Interviewer: The target is the Holliday junction resolvase RecU from Lachnospiraceae: MLNSETEPGSAFSEKKEGDIMDYSYNNCANRAQGQYFEEIIARSLEYYLEKGWASIEKTPEPMKTIKNNGDGTFQAVFTKKAQPDYKGVLSGGQAIIFEAKYTEKDRIYQNVVTKEQETYLERYASLNARCFIMVCLQGSGFYRVPWTVWKGMKEAFGHKYMTRINLEHYKVPRKSIVHLLDGLELFDCS

The starting minibinder has 66 residues: MSNLEYIIRKLKKIAEHIKKAEELIKKLKKTKDSKEKDFLIFQIILLIDLIVDLLELVEEFWEEEQ

The two are predicted to dock like this:
Amino acid sequence: MLNSETEPGSAFSEKKEGDIMDYSYNNCANRAQGQYFEEIIARSLEYYLEKGWASIEKTPEPMKTIKNNGDGTFQAVFTKKAQPDYKGVLSGGQAIIFEAKYTEKDRIYQNVVTKEQETYLERYASLNARCFIMVCLQGSGFYRVPWTVWKGMKEAFGHKYMTRINLEHYKVPRKSIVHLLDGLELFDCS
Amino acid sequence: MSNLEYIIRKLKKIAEHIKKAEELIKKLKKTKDSKEKDFLIFQIILLIDLIVDLLELVEEFWEEEQ
Repeated sequence: MLNSETEPGSAFSEKKEGDIMDYSYNNCANRAQGQYFEEIIARSLEYYLEKGWASIEKTPEPMKTIKNNGDGTFQAVFTKKAQPDYKGVLSGGQAIIFEAKYTEKDRIYQNVVTKEQETYLERYASLNARCFIMVCLQGSGFYRVPWTVWKGMKEAFGHKYMTRINLEHYKVPRKSIVHLLDGLELFDCS
Repeated sequence: MSNLEYIIRKLKKIAEHIKKAEELIKKLKKTKDSKEKDFLIFQIILLIDLIVDLLELVEEFWEEEQ
């Protein structure tokens, strides 16, 4: 388990009163919102499983051994970004894969999807899996962006990010769950 | 799995969130820094949102059970 925060900062008292607190507060707020985001996604997937409409699971994060202590013990670190990916099947057997991305900003950048993630999204898409990026913009909502739209973002919108206006067409309802499977065929840009 | 088993699981999750919200409220009462208070309030609001969602799910599955 990696260690906690190095230290709360307060030596920077000359700066605006909120600079150090805002940095620490923003990190804590991001962690709290990320936990909320992951929980509501997980609850949404459990709902679909309970209804028999889909079986979708979060993929565990890989770890890299940095020191083998011998005899079955070792030190390890996470080797990839902490943001989760999800894989499963829909009723009827179609494979589904999506990445979930949260941001506190008013836009989401294309590069939040890493090259490694892009590679396997392309592989799944080539096999006719349902592929998308599930986006949460703080204070705005949840959006299901088809992978074809995401990867063609610059051509479609003129830049390598999507603003709230750009995302509005892909919005999914958020009620007691995030309805990330609603209208799936309607969001297919085939 | 039956709707009643689902409801029980959601009620247990609600209890967990209520307990966490109580802990945060106790911390809020002891907190003097306005920025830290804002953060605690934000976390409490997130927990309340989760509880409301879970209660709606319980109601839905209960109505289906009827």

Where do they meet?

Designer: The binder's second helix lies along a mostly helical target surface, from around Y25 to K51, and reaches a loop carrying S176. Its first helix adds polar contacts with target E39, E46 and E50. Every structure and binding outcome here is computed, not measured.

Interviewer: Estimate what binder substitutions R to N at position 9 and F to L at position 42 do to binding.

Designer: They likely impair it greatly. In the parent, R9 forms salt bridges with target E46 and E50, and F42 rests against target Q33. The variant has no reliable pose. Losing the charge may matter, but this pair cannot separate the causes.

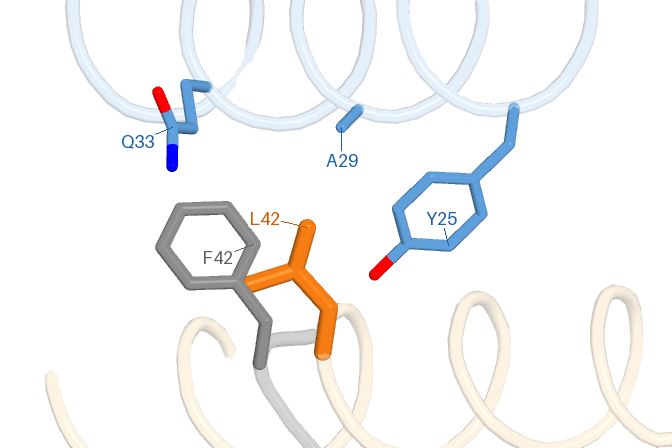
F to L at position 42 near target Y25, A29 and Q33, with the old side chain gray, the new orange and target residues blue. Throughout, dashed lines are the polar contacts of just the one model drawn; the description keeps to bonds found in a majority of the models.

Interviewer: Is the variant with L to F at position 46 a stronger binder than the parent?

Designer: No, it is predicted to be equivalent. The ring keeps target Y36 and trades A32 for Q33, while neighboring contacts shift. This second-helix position seems to accept extra bulk without benefit.

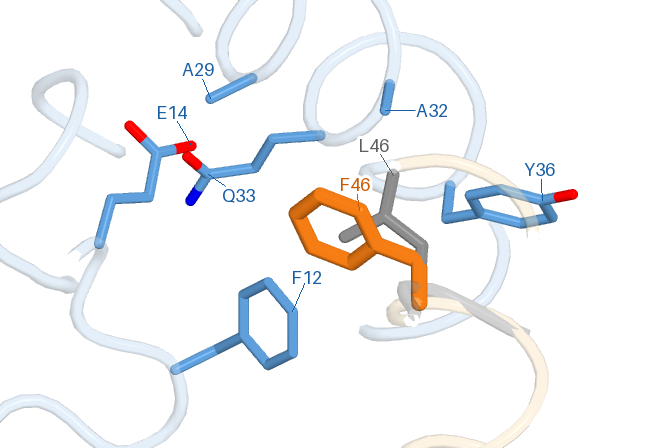
L to F at position 46 near target A32, Q33 and Y36.

Interviewer: Say whether R to Q at position 9 with L to P at position 57 raises binding.

Designer: It doesn't; predicted binding falls sharply, with no dependable pose. Binder L57 nestles among target R43, Y47, S176 and I177. Proline could disrupt its helix, and glutamine cannot replace R9's salt bridges, so either may be responsible.

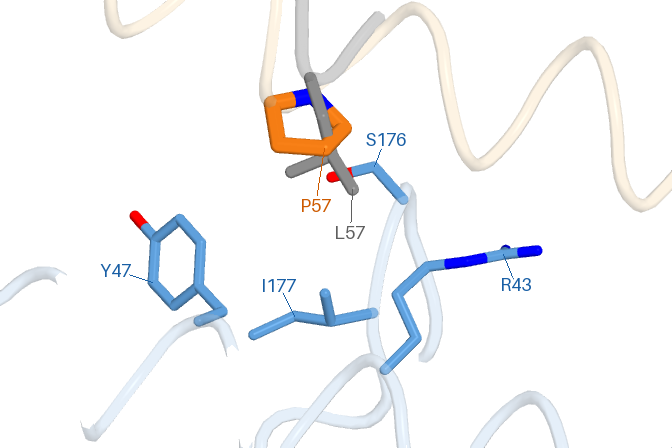
L to P at position 57 near target R43, Y47, S176 and I177.

Interviewer: What do you expect from M to F at position 1 with D to L at position 53?

Designer: Likely much weaker binding, and the placement becomes uncertain. Binder M1 only grazes target E50, whereas D53 pairs with target R43 and R174. I suspect the greasy leucine beside those arginines, though its effect isn't isolated.

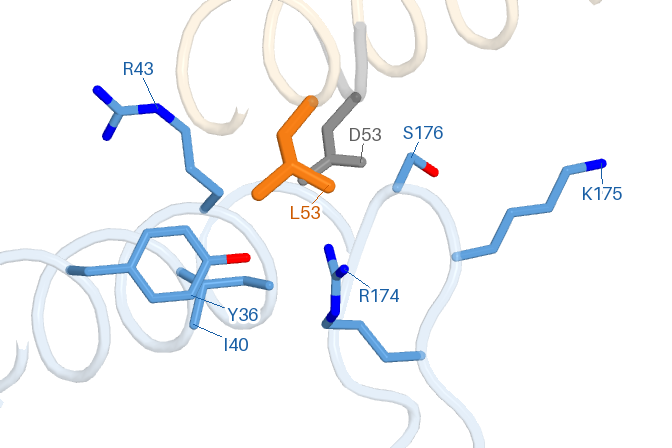
D to L at position 53 near target R43, R174 and S176.

Interviewer: Does L to N at position 54 make a stronger binder?

Designer: Yes, stronger in the prediction, so this becomes the parent. The leucine lies against target R43, while asparagine hardly reaches it, and binder K35 loses contact with target M21. The contacts don't explain the gain.

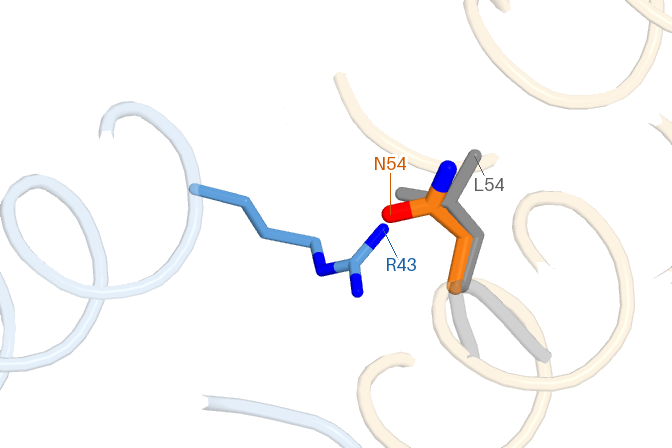
L to N at position 54 beside target R43.

Interviewer: Say whether L to A at position 40 with F to L at position 42 raises binding.

Designer: It does, as modelled, and both carry forward. Binder position 40 has no lasting target contact either way. At 42, leucine sits against target A29, where phenylalanine met Q33. The smaller side chain may fit better, but neither substitution can claim the credit alone. This also casts suspicion on losing R9 in the first variant.

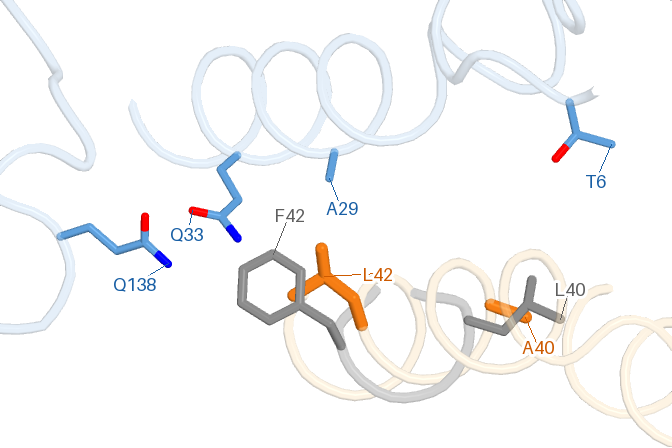
L to A at position 40 and F to L at position 42, with target A29 and Q33.

Interviewer: Estimate the effect of E to Q at position 36 with L to M at position 46.

Designer: They likely maintain binding, so the parent stays. Binder position 36 makes no consistent target contact. Methionine at 46 keeps target Q33 and Y36 but loses A32, and binder D49 gains a hydrogen bond to Y36. Position 46 again seems tolerant of different hydrophobic shapes.

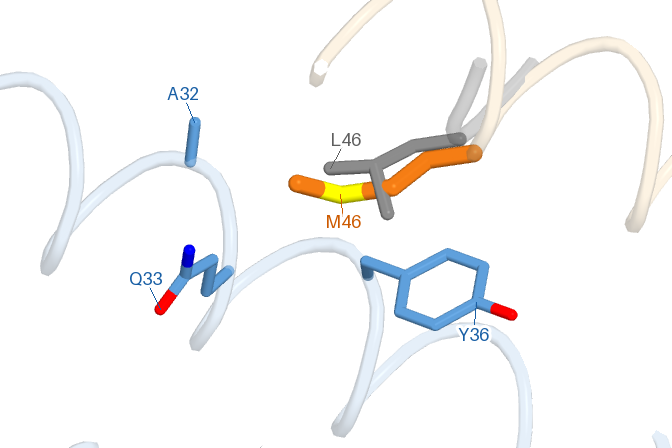
L to M at position 46 near target A32, Q33 and Y36.

Interviewer: Is the variant with Y to F at position 6 and N to S at position 54 stronger?

Designer: No, it is predicted to be weaker. F6 still lies against target E46 and E50, and S54 gains a hydrogen bond to target R43, but binder E56 loses one to target S176. The cause is unclear; a new hydrogen bond doesn't guarantee a gain.

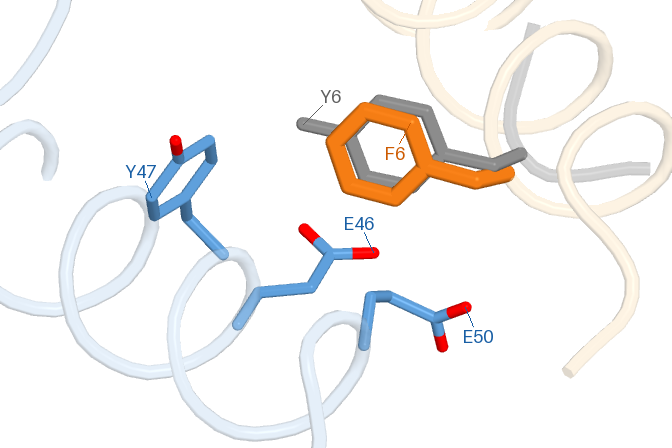
Y to F at position 6 near target E46, Y47 and E50.

Interviewer: Say whether E to F at position 60 with F to D at position 61 raises binding.

Designer: It doesn't; it lowers predicted binding greatly, leaving no trustworthy pose. Binder E60 hydrogen-bonds to target Y47 and pairs with K51, while F61 covers target Y47, E50 and K51. The substitutions reverse that arrangement of acid and ring, plausibly spoiling both fits.

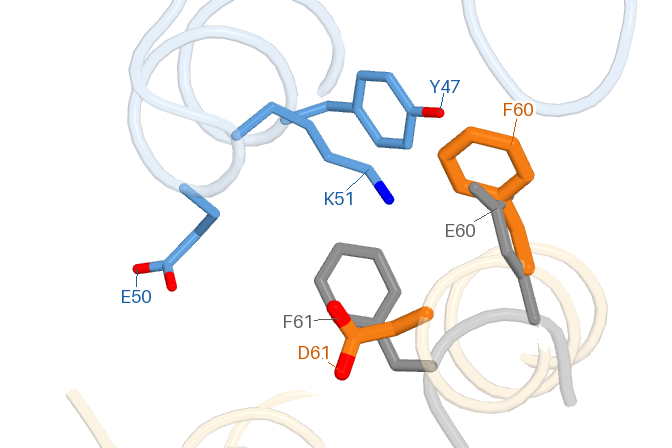
E to F at position 60 and F to D at position 61 near target Y47, E50 and K51.

Interviewer: How would L to F at position 57 affect binding?

Designer: It likely impairs it severely, and no convincing pose emerges. The leucine fits between the target's helix, at R43 and Y47, and its loop, at S176 and I177. Phenylalanine is hydrophobic too, so I infer that shape matters here.

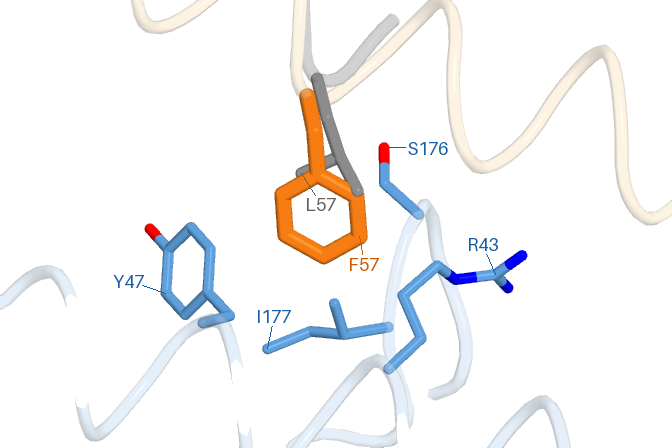
L to F at position 57 among target R43, Y47, S176 and I177.

Interviewer: Is the variant with D to T at position 53 stronger than the parent?

Designer: No, about equal in the prediction, and it isn't kept. Threonine gives up the salt bridges to target R43 and R174, but hydrogen-bonds to R43 and still touches S176. Binder D49 now pairs with R174, which may compensate. A small polar residue seems sufficient.

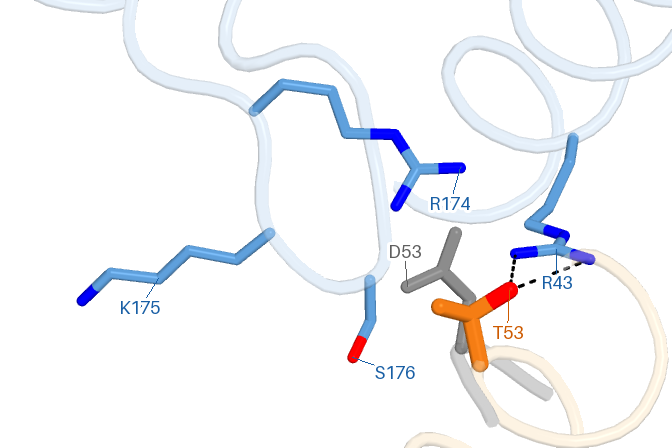
D to T at position 53 near target R43, R174 and S176.

Interviewer: Say whether F to V at position 61 raises binding.

Designer: It doesn't; predicted binding drops steeply, without a settled pose. Valine probably cannot span target Y47, E50 and K51 as the ring does, and its branched shape is less suited to a helix.

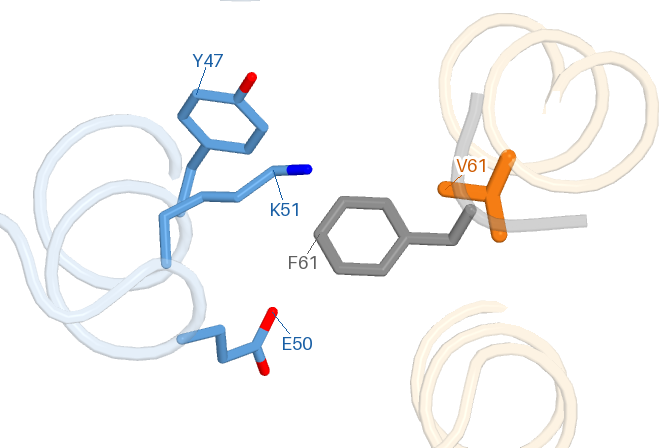
F to V at position 61 near target Y47, E50 and K51.

Interviewer: Estimate the effect of L to E at position 50.

Designer: It likely impairs binding heavily. The leucine lies against target Y36 and E39. Glutamate keeps Y36 and gains a salt bridge to target R43, but brings its negative charge close to E39, while binder D49 loses contact with Y36. Repulsion and lost hydrophobic packing probably outweigh the new pairing.

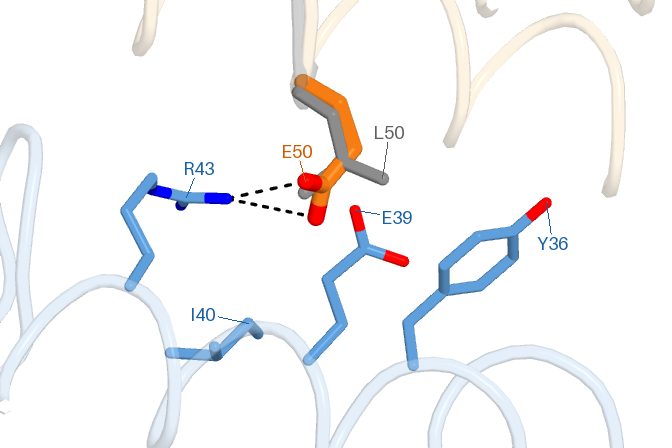
L to E at position 50 near target Y36, E39 and R43.

Interviewer: Do K to E at position 13 and D to W at position 53 make a stronger binder?

Designer: No, a far weaker one in the prediction, with no reliable placement. Binder K13 just brushes target E39, which glutamate might repel. Tryptophan may crowd target R43, R174 and S176, where aspartate and threonine fit. Either could contribute.

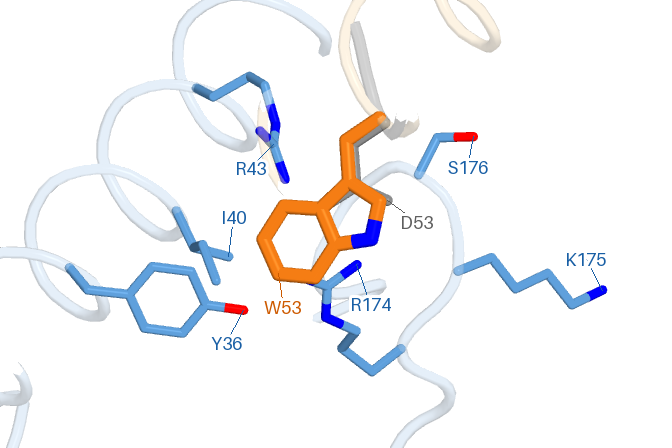
D to W at position 53 near target R43, R174 and S176.

Interviewer: Say whether L to S at position 50 with F to V at position 61 raises binding.

Designer: It doesn't; modelled binding falls a long way, and the pose is unresolved. Serine would offer target Y36 less surface than leucine, but V61 alone already does comparable predicted damage, so we learn little about serine.

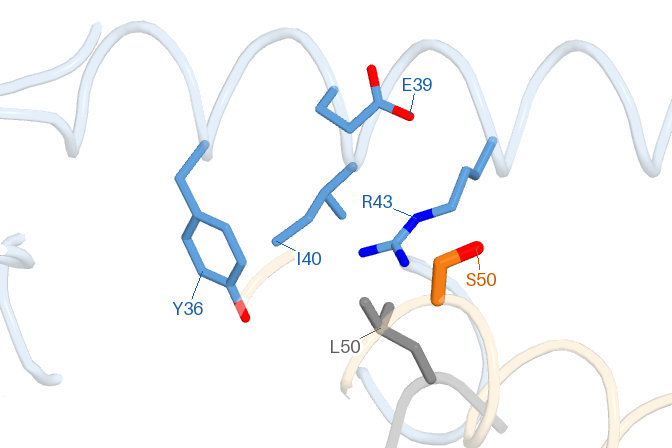
L to S at position 50 near target Y36, E39 and R43.

Interviewer: What is your estimate for L to K at position 50?

Designer: Likely a large loss, with no credible pose. Lysine might pair with target E39, but target R43 is nearby too. Since both charges fare badly, leucine's hydrophobic contact with target Y36 seems the better fit.

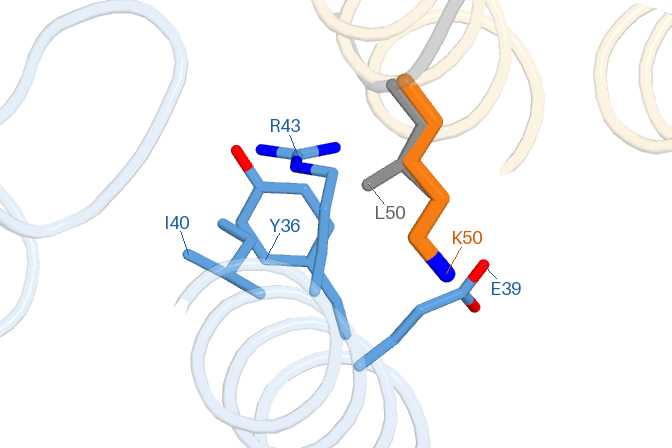
L to K at position 50 near target Y36, E39 and R43.

Interviewer: Is the variant with F to L at position 39 and N to Y at position 54 stronger?

Designer: Yes, it is predicted to be stronger, and both are kept. Binder L39 retains target C28 and A29, exchanging A32 for Y25. Where asparagine scarcely met target R43, Y54 lies against R43 and E39 and hydrogen-bonds to E39. Binder D49 also gains a hydrogen bond to target Y36 and a salt bridge to R174. Tyrosine's reach may help, but the substitutions aren't separated.

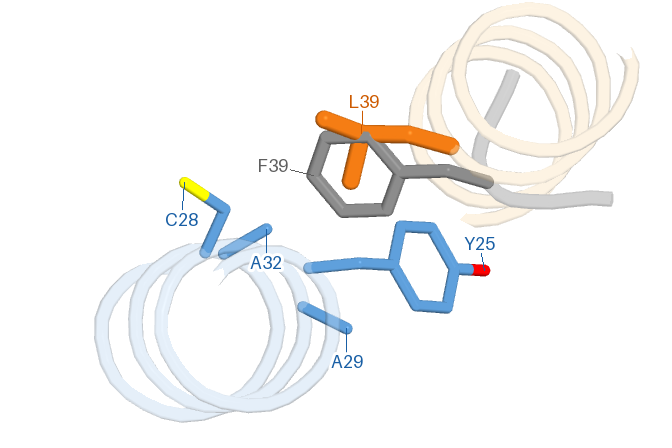
F to L at position 39 near target Y25, C28, A29 and A32.

Interviewer: Which design comes out best overall?

Designer: That variant, with L39, A40, L42 and Y54 replacing the starting residues. Its modelled interface is confident, and its predicted binding is far better than the start's. Its sequence is: MSNLEYIIRKLKKIAEHIKKAEELIKKLKKTKDSKEKDLAILQIILLIDLIVDYLELVEEFWEEEQ

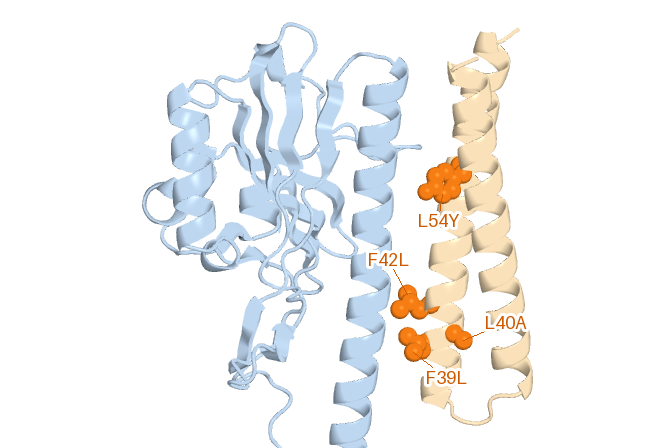
The final complex, with the target pale blue, the binder pale orange and side chains that differ from the start as orange spheres.

Interviewer: What does this target want from a binder?

Designer: The predictions favor a hydrophobic stripe along the binder's second helix: leucine at 50 against target Y36, leucine at 57 between the target's helix and loop, and phenylalanine at 61 over target Y47. Position 46 accepts leucine, phenylalanine or methionine. Leucines at 39 and 42 and tyrosine at 54 are favored too, though each arrives with a partner substitution.

Around that stripe, they favor a small polar residue at 53 facing target R43 and R174. The best design also keeps binder R9 and K10 opposite target E46, and binder E60 and E64 opposite target K51. The predictions argue against charge at 50, a ring at 57 and valine at 61. Less certainly, because the evidence comes from pairs, avoid proline at 57, large hydrophobic residues at 53 and removing the charge at 9.